Client: A phenylalanine on one of the target's helices sits amid side chains from the binder's first and second helices. The target is a DUF4303 domain-containing protein from Bacillales.

Target sequence: MADLQAREKDKFLSCLETIKELSKSEFETYSIVKNTETGEHYLHYFLSHINLSEGGRRDDYDHFLPIESDDILALMFGEQPYQFPENWRSAYLRSGNDNRLIPFDPSENYDLDDAAAAELAMLEKLEQYKEQMMNADNLSAEEREELTKQYFAELDKILKKP

Starting minibinder: PSFENLSPKEKEAELAGREIAAGLIYYKYRGKPPGEINLDFAEYIVRRALSIAREIFKRSKGDTSFLRKFVDILRN

Co-folded model of the target and the binder:
Amino acid sequence: MADLQAREKDKFLSCLETIKELSKSEFETYSIVKNTETGEHYLHYFLSHINLSEGGRRDDYDHFLPIESDDILALMFGEQPYQFPENWRSAYLRSGNDNRLIPFDPSENYDLDDAAAAELAMLEKLEQYKEQMMNADNLSAEEREELTKQYFAELDKILKKP
Amino acid sequence: PSFENLSPKEKEAELAGREIAAGLIYYKYRGKPPGEINLDFAEYIVRRALSIAREIFKRSKGDTSFLRKFVDILRN
């Protein structure tokens, strides 16, 4: 089966072993992980945010991209870029509702015309902005302004000037 | 052109742009007292949101369904 299938998030996470942390910031972590029951390896992108308008509830978002042995080595030696979403070009698991990981295949979006692909990208960037601002309580006013300017710059890039 | 002279779909797109601006301002300033709002930056958000909504409207050739999806994300 070439397609990823939805699965329960807590059970999936309980099987993982972290092989190497590639990078970490205040909000994001990139790691190489292994499922110890299947032997499968993944590039793991973790985004954490705190929803202060909902009483400080912590919301975690996980993304798992299946990777092969050559990718593991290239990532470990810094020879392959791994930034979400730009370098995530094949199907991956992402956080859904109800403690689930659900498949998303960005290559299916290449069957859309350019306008539909831009729309999907803009919605994904908007969701990212919302999550960043929900996690921005510890940021200064100037830092939040910079994040907002970066968001508009990302939209400008997607929209390409006619 | 003045708002009164816009077509019904053009009016819908302009109002969506205003709603996008309001949503972005809400998320940027949520949890902050009103006196901490930087009014110059809020105006910047309004101008950028309106510009983006107009560009989306043009690229969609007058269809507003995507703008509504954009607004809905900010409302939820």

What surrounds that ring?

Consultant: That is the target's Phe152, on a hydrophobic face that includes Met122, Leu126, Tyr129 and Leu159, bordered by charged residues. Numbers above 100 belong to the target, and the rest to the 76-residue binder. Every structure here is predicted, and every statement about binding is inferred from those structures, not measured.

Client: What do Ile45Thr and Asn76Leu do?

Consultant: Ile45, in helix 2, rests against Thr148 and Phe152, while the terminal Asn76 grazes Lys130. The variant is predicted to bind far more weakly and has no reliable pose. A smaller, polar threonine may cover Phe152 poorly, though the substitutions aren't separated. The start remains the parent, the best design so far.

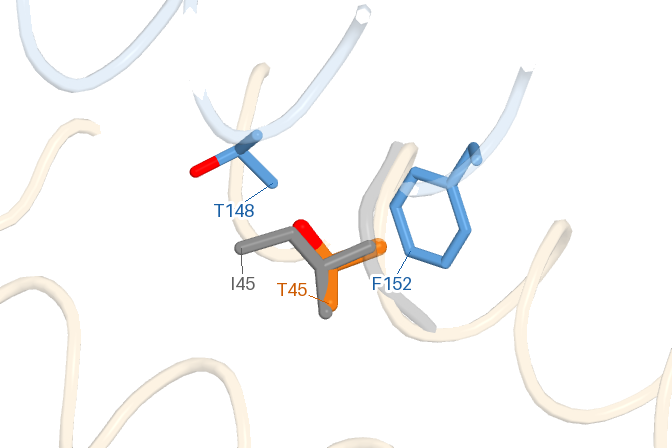
Ile45Thr overlaid on the parent's pose near Thr148 and Phe152, with the old side chain gray, the new one orange and target residues blue. The close-ups each come from a single predicted structure, whose polar contacts are dashed; the text counts only contacts that most of the models share.

Client: And Tyr27Gln with Arg48Phe?

Consultant: Tyr27, in helix 1, lies against Lys130, Met133 and Met134; Arg48, in helix 2, touches Phe152 and forms a salt bridge with Asp156. This pair is predicted to bind far more weakly. No dependable pose emerges, but losing a broad ring, a charge pair or both could be responsible.

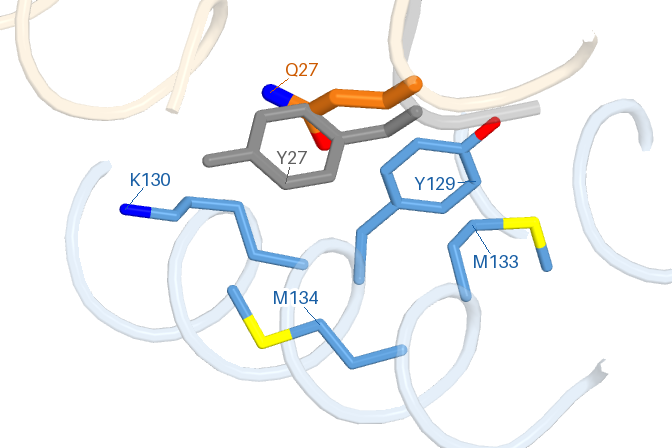
Tyr27Gln overlaid on the parent's pose beside the target's Tyr129, Lys130, Met133 and Met134.

Client: What about Phe66Leu and Phe70Met?

Consultant: In helix 3, Phe66 meets Glu119, Met122 and Leu123, and Phe70 meets Met122 and Leu126. The design is predicted to bind more tightly and becomes the parent. Leu66 keeps the same partners, Met70 retains only Leu126, and Lys69 now reaches Leu123. Less bulky hydrophobic side chains may let the helix settle better.

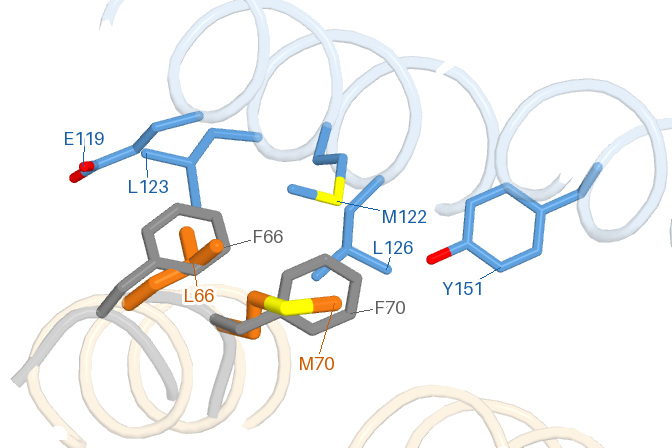
Phe66Leu and Phe70Met near the target's Glu119, Met122, Leu123 and Leu126, with the old binder overlaid on the new pose.

Client: How do Arg48Met and Arg59Phe fare?

Consultant: Arg48 pairs with Asp156, and Arg59, further along helix 2, hydrogen-bonds to the backbone of Leu159. With both replaced, the binder is predicted to bind more weakly. Met48 still touches Phe152, and Phe59 reaches Ala115, Ala118, Met122 and Leu159, but the added packing apparently cannot repay the lost polar bonds.

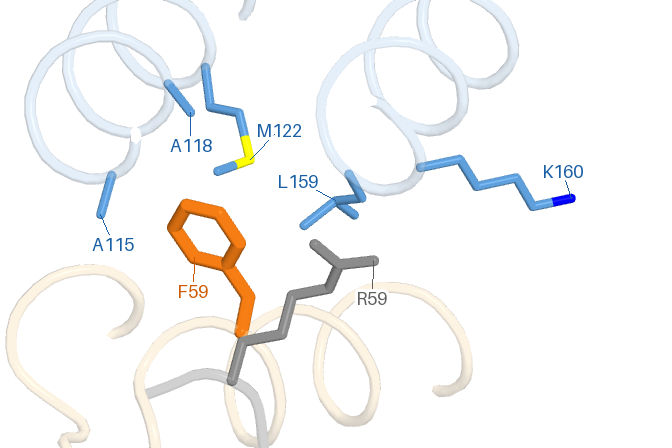
Arg59Phe among the target's Ala115, Ala118, Met122 and Leu159.

Client: Phe41Val with Leu66Lys?

Consultant: Phe41, in helix 2, spans Glu145, Thr148 and Lys149; Leu66 covers Glu119, Met122 and Leu123. This round's variant is predicted to bind far more weakly, without a trustworthy pose. Shrinking the first side chain and charging the second could each spoil packing.

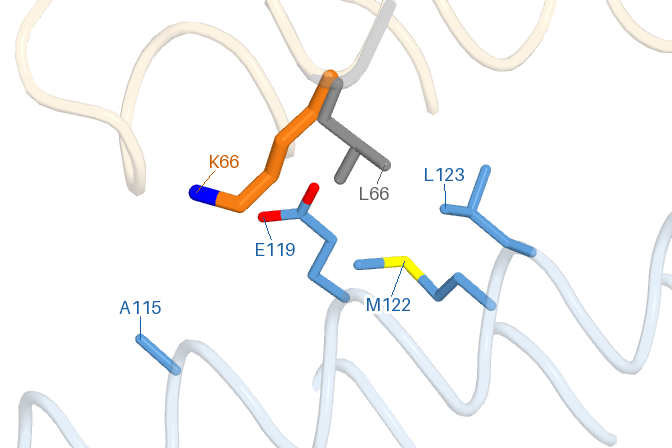
Leu66Lys overlaid on the parent's pose by the target's Glu119, Met122 and Leu123.

Client: And Phe41Gln with Ile73Tyr?

Consultant: Phe41 has those same partners, while Ile73, in helix 3, sits against Leu123, Leu126 and Glu127. The result is predicted to bind far more weakly. The binder shifts, with Gln41 packing only against Glu145 and Tyr73 only against Leu123. Poorer coverage at either site is a plausible cause.

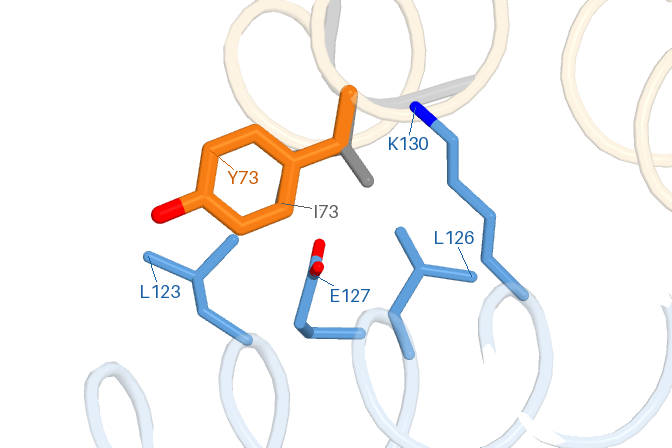
Ile73Tyr with the target's Leu123, Leu126, Glu127 and Lys130.

Client: What happens with Arg30Gln and Asn76His?

Consultant: Arg30, in the loop after helix 1, touches Met134 and hydrogen-bonds to its backbone; Asn76 has a backbone hydrogen bond with Lys130. The variant is predicted to bind about as tightly, so the parent stays. The pose moves and Gln30 only brushes Met134, suggesting that contact is dispensable. His76 preserves the backbone bond.

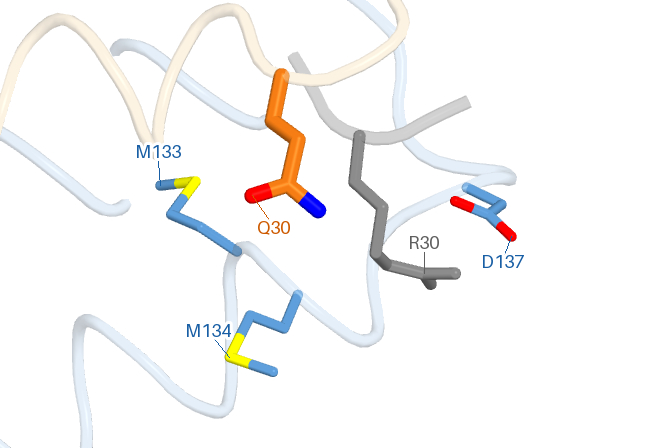
Arg30Gln near the target's Met133, Met134 and Asp137.

Client: Tyr29Ala and Leu74Ile?

Consultant: Tyr29, in helix 1, skims Glu145, and Leu74, in helix 3, leans on Leu126. This design is predicted to bind more weakly. Ala29 has no steady partner, Ile74 still meets Leu126, and Leu24 loses a backbone hydrogen bond with Tyr129, although Lys28 gains a salt bridge to Glu145. These mixed changes give no clear explanation.

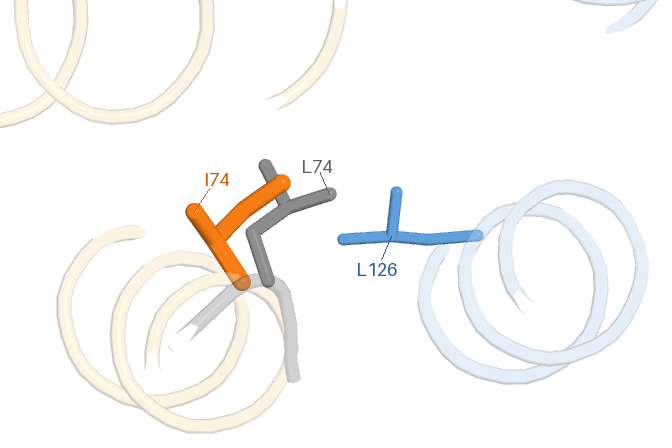
Leu74Ile beside the target's Leu126, with the old binder overlaid on the new pose.

Client: What about Lys28Thr and Ile52Ser?

Consultant: Lys28, in helix 1, lies along Arg144 and Glu145; Ile52, in helix 2, contacts Phe152 and Leu155. Together they give a design predicted to bind more tightly, the new parent. Thr28 hydrogen-bonds to Tyr129 and Thr148 and keeps a backbone bond with Arg144, while Tyr29 gains a hydrogen bond to Glu145. Ser52 hardly reaches the target. Trading a positive charge near Arg144 for a well-placed hydroxyl may help, but neither substitution is tested alone.

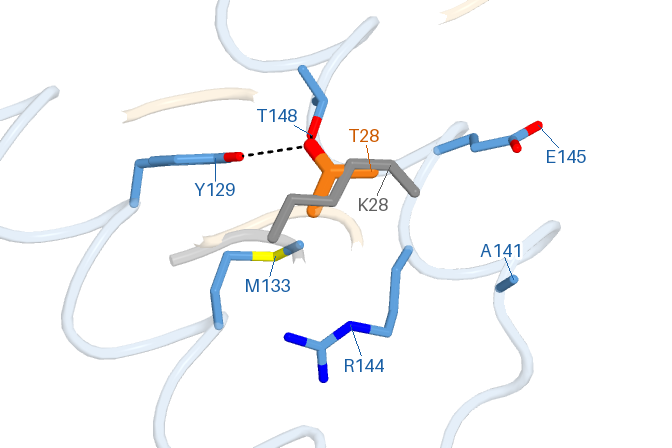
Lys28Thr among the target's Tyr129, Arg144, Glu145 and Thr148.

Client: And Arg30Pro with Glu55Arg?

Consultant: Arg30 now touches Met134 and pairs with Asp137; Glu55, in helix 2, rests on Leu159. Predicted binding is essentially unchanged, and neither is kept. Pro30 meets Arg144, and Arg55 forms a salt bridge with Asp156 but approaches the positive Lys161, so gains and costs may cancel.

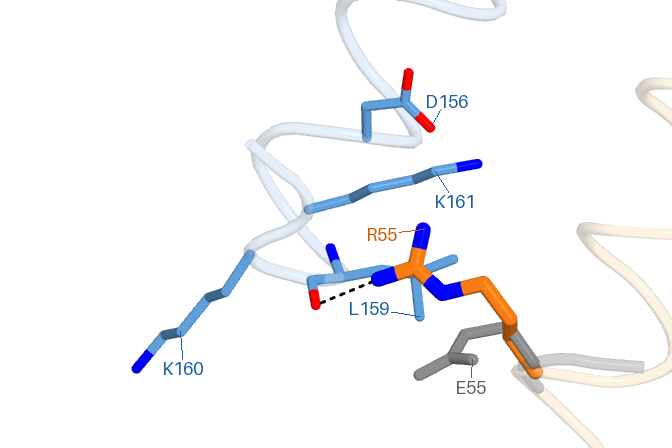
Glu55Arg with the target's Asp156, Leu159 and Lys161.

Client: Glu55Leu and Asn76Asp?

Consultant: Glu55 contacts Leu159, and Asn76 has its backbone bond with Lys130. The variant is predicted to bind much like the parent, which stays. Leu55 touches Leu159 and Lys161, while Asp76 only grazes Lys130, perhaps an even trade.

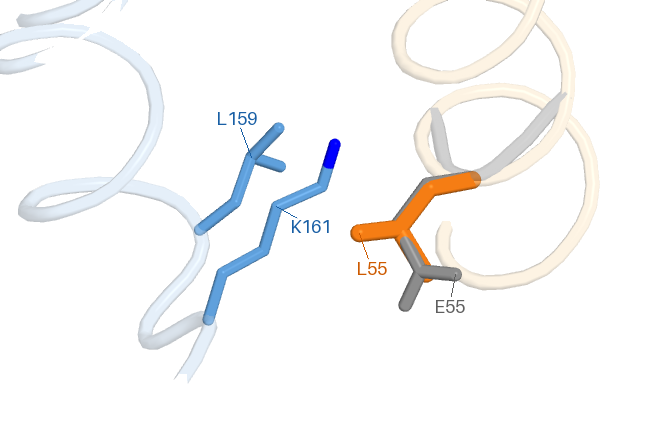
Glu55Leu by the target's Leu159 and Lys161, with the old binder overlaid on the new pose.

Client: How about Arg30Ile and Ser52Thr?

Consultant: Arg30 engages Met134 and Asp137, whereas Ser52 just brushes Phe152 and Leu155. Predicted binding holds about level, leaving the parent in place. Ile30 makes a backbone hydrogen bond with Arg144, possibly offsetting the lost salt bridge, and Thr52 remains in only faint contact.

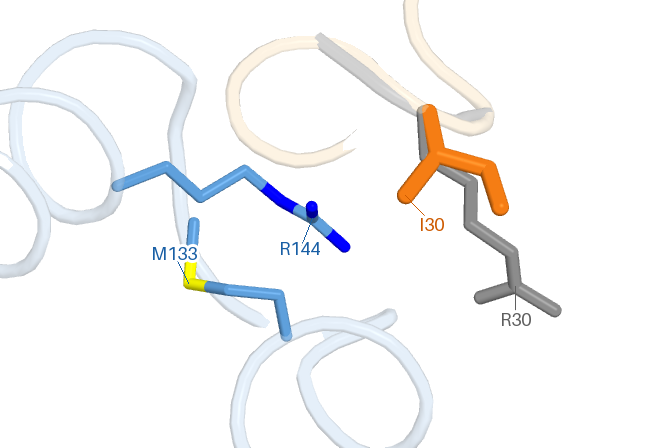
Arg30Ile near the target's Met133 and Arg144, with the old binder overlaid on the new pose.

Client: Arg30Glu with Ser51Glu?

Consultant: Arg30 pairs with Asp137, and Ser51, in helix 2, skims Lys161. This variant is predicted to bind about equally well and isn't carried forward. Glu30 scarcely reaches Arg144 and Glu51 has no steady partner, suggesting that both positions are peripheral.

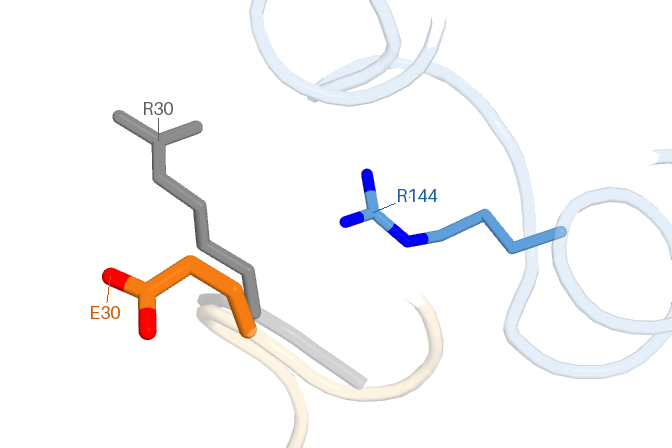
Arg30Glu beside the target's Arg144, with the old binder overlaid on the new pose.

Client: What do Tyr29Leu and Leu66Lys do?

Consultant: Tyr29 now lies against Ala141 and hydrogen-bonds to Glu145; Leu66 covers Glu119, Met122 and Leu123. The binder is predicted to bind far more weakly. In a shifted pose, Leu29 loses steady contact, and Lys66 pairs with Glu119 but leaves Leu123. The salt bridge seems a poor exchange for those losses.

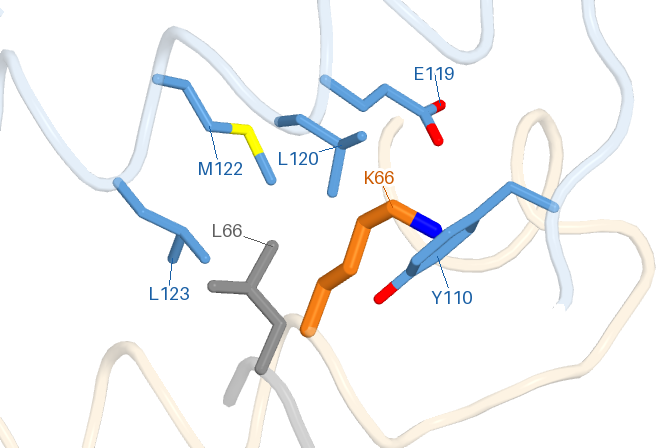
Leu66Lys among the target's Glu119, Met122 and Leu123.

Client: And Tyr27Trp with Tyr44Phe?

Consultant: Tyr27 nestles among Tyr129, Lys130, Met133 and Met134, and Tyr44, in helix 2, touches Phe152. The design is predicted to bind about as tightly, so the parent stands. Both new rings keep the old contacts, suggesting that aromatic surface matters more here than the hydroxyls.

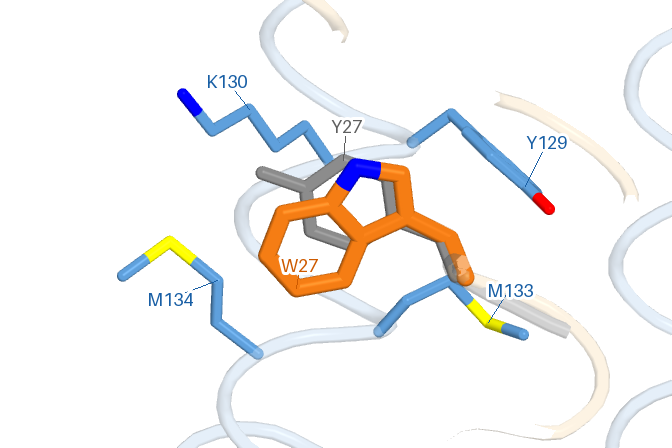
Tyr27Trp against the target's Tyr129, Lys130, Met133 and Met134.

Client: Tyr27Ile and Ile45Lys?

Consultant: Tyr27 occupies that same patch, and Ile45 rests against Thr148 and Phe152. This combination is predicted to bind far more weakly. Ile27 loses Tyr129 and Met134, Lys45 loses Phe152, and Thr28 no longer bonds to Tyr129. Isoleucine probably lacks a ring's reach, and lysine may be too polar beside Phe152.

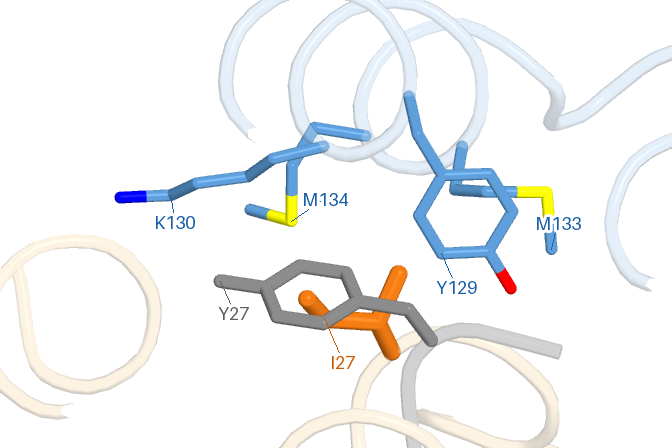
Tyr27Ile with the target's Tyr129, Lys130, Met133 and Met134.

Client: What about Leu66Lys with Lys69His?

Consultant: Both helix 3 residues touch Leu123, and Leu66 also meets Glu119 and Met122. The variant is predicted to bind more weakly. His69 keeps Leu123, but Lys66 loses it. Every round with Lys66 fares worse, which suggests a hydrophobic preference, although another substitution always accompanies it.

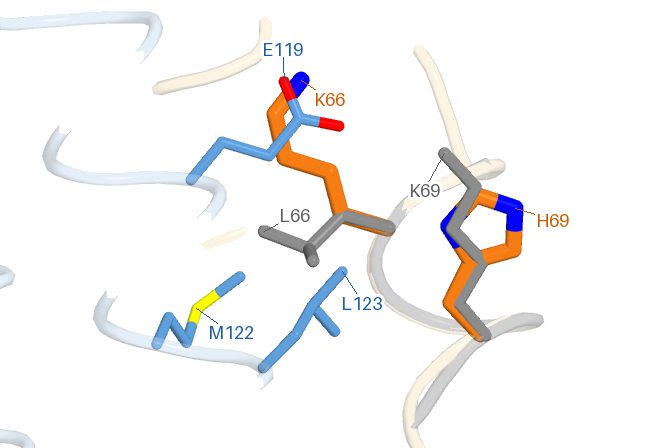
Leu66Lys and Lys69His near the target's Glu119, Met122 and Leu123, with the old binder overlaid on the new pose.

Client: Which design comes out best?

Consultant: The one carrying Lys28Thr, Ile52Ser, Phe66Leu and Phe70Met. It is predicted to bind far more tightly than the start, with a confidently modelled interface.

Final sequence: PSFENLSPKEKEAELAGREIAAGLIYYTYRGKPPGEINLDFAEYIVRRALSSAREIFKRSKGDTSLLRKMVDILRN

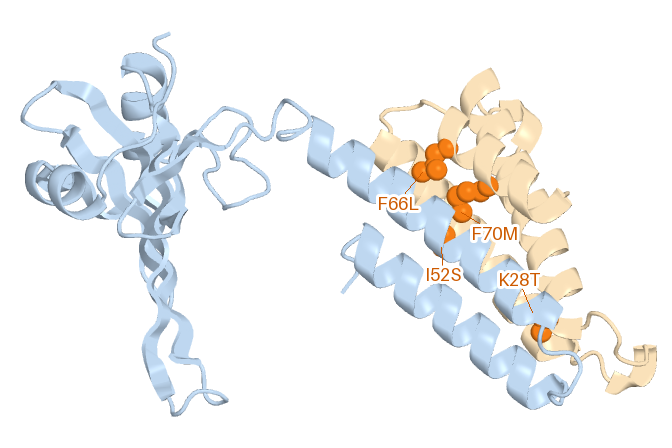
The final complex, with the target pale blue, the binder pale orange and side chains that differ from the start as orange spheres.

Client: So what does this target want from a binder?

Consultant: Since the substitutions come in pairs, individual preferences are inferences. In helix 1, the predictions favor an aromatic ring at 27 against Met133 and Met134, threonine at 28 bonding to Tyr129 and Thr148, and tyrosine at 29 by Glu145. In helix 2, they favor Phe41 and Ile45 over the stretch from Glu145 to Phe152, with arginines at 48 and 59 near Asp156 and Leu159. In helix 3, they favor medium-sized hydrophobic side chains at 66, 70 and 73, covering Met122, Leu123 and Leu126.

Binder positions 30, 55 and 76 tolerate varied chemistry, with little predicted gain. The predictions argue against removing the rings at 27, 29 or 41, making 45 polar, enlarging 73 to tyrosine, or placing lysine at 66, even with Glu119 in reach.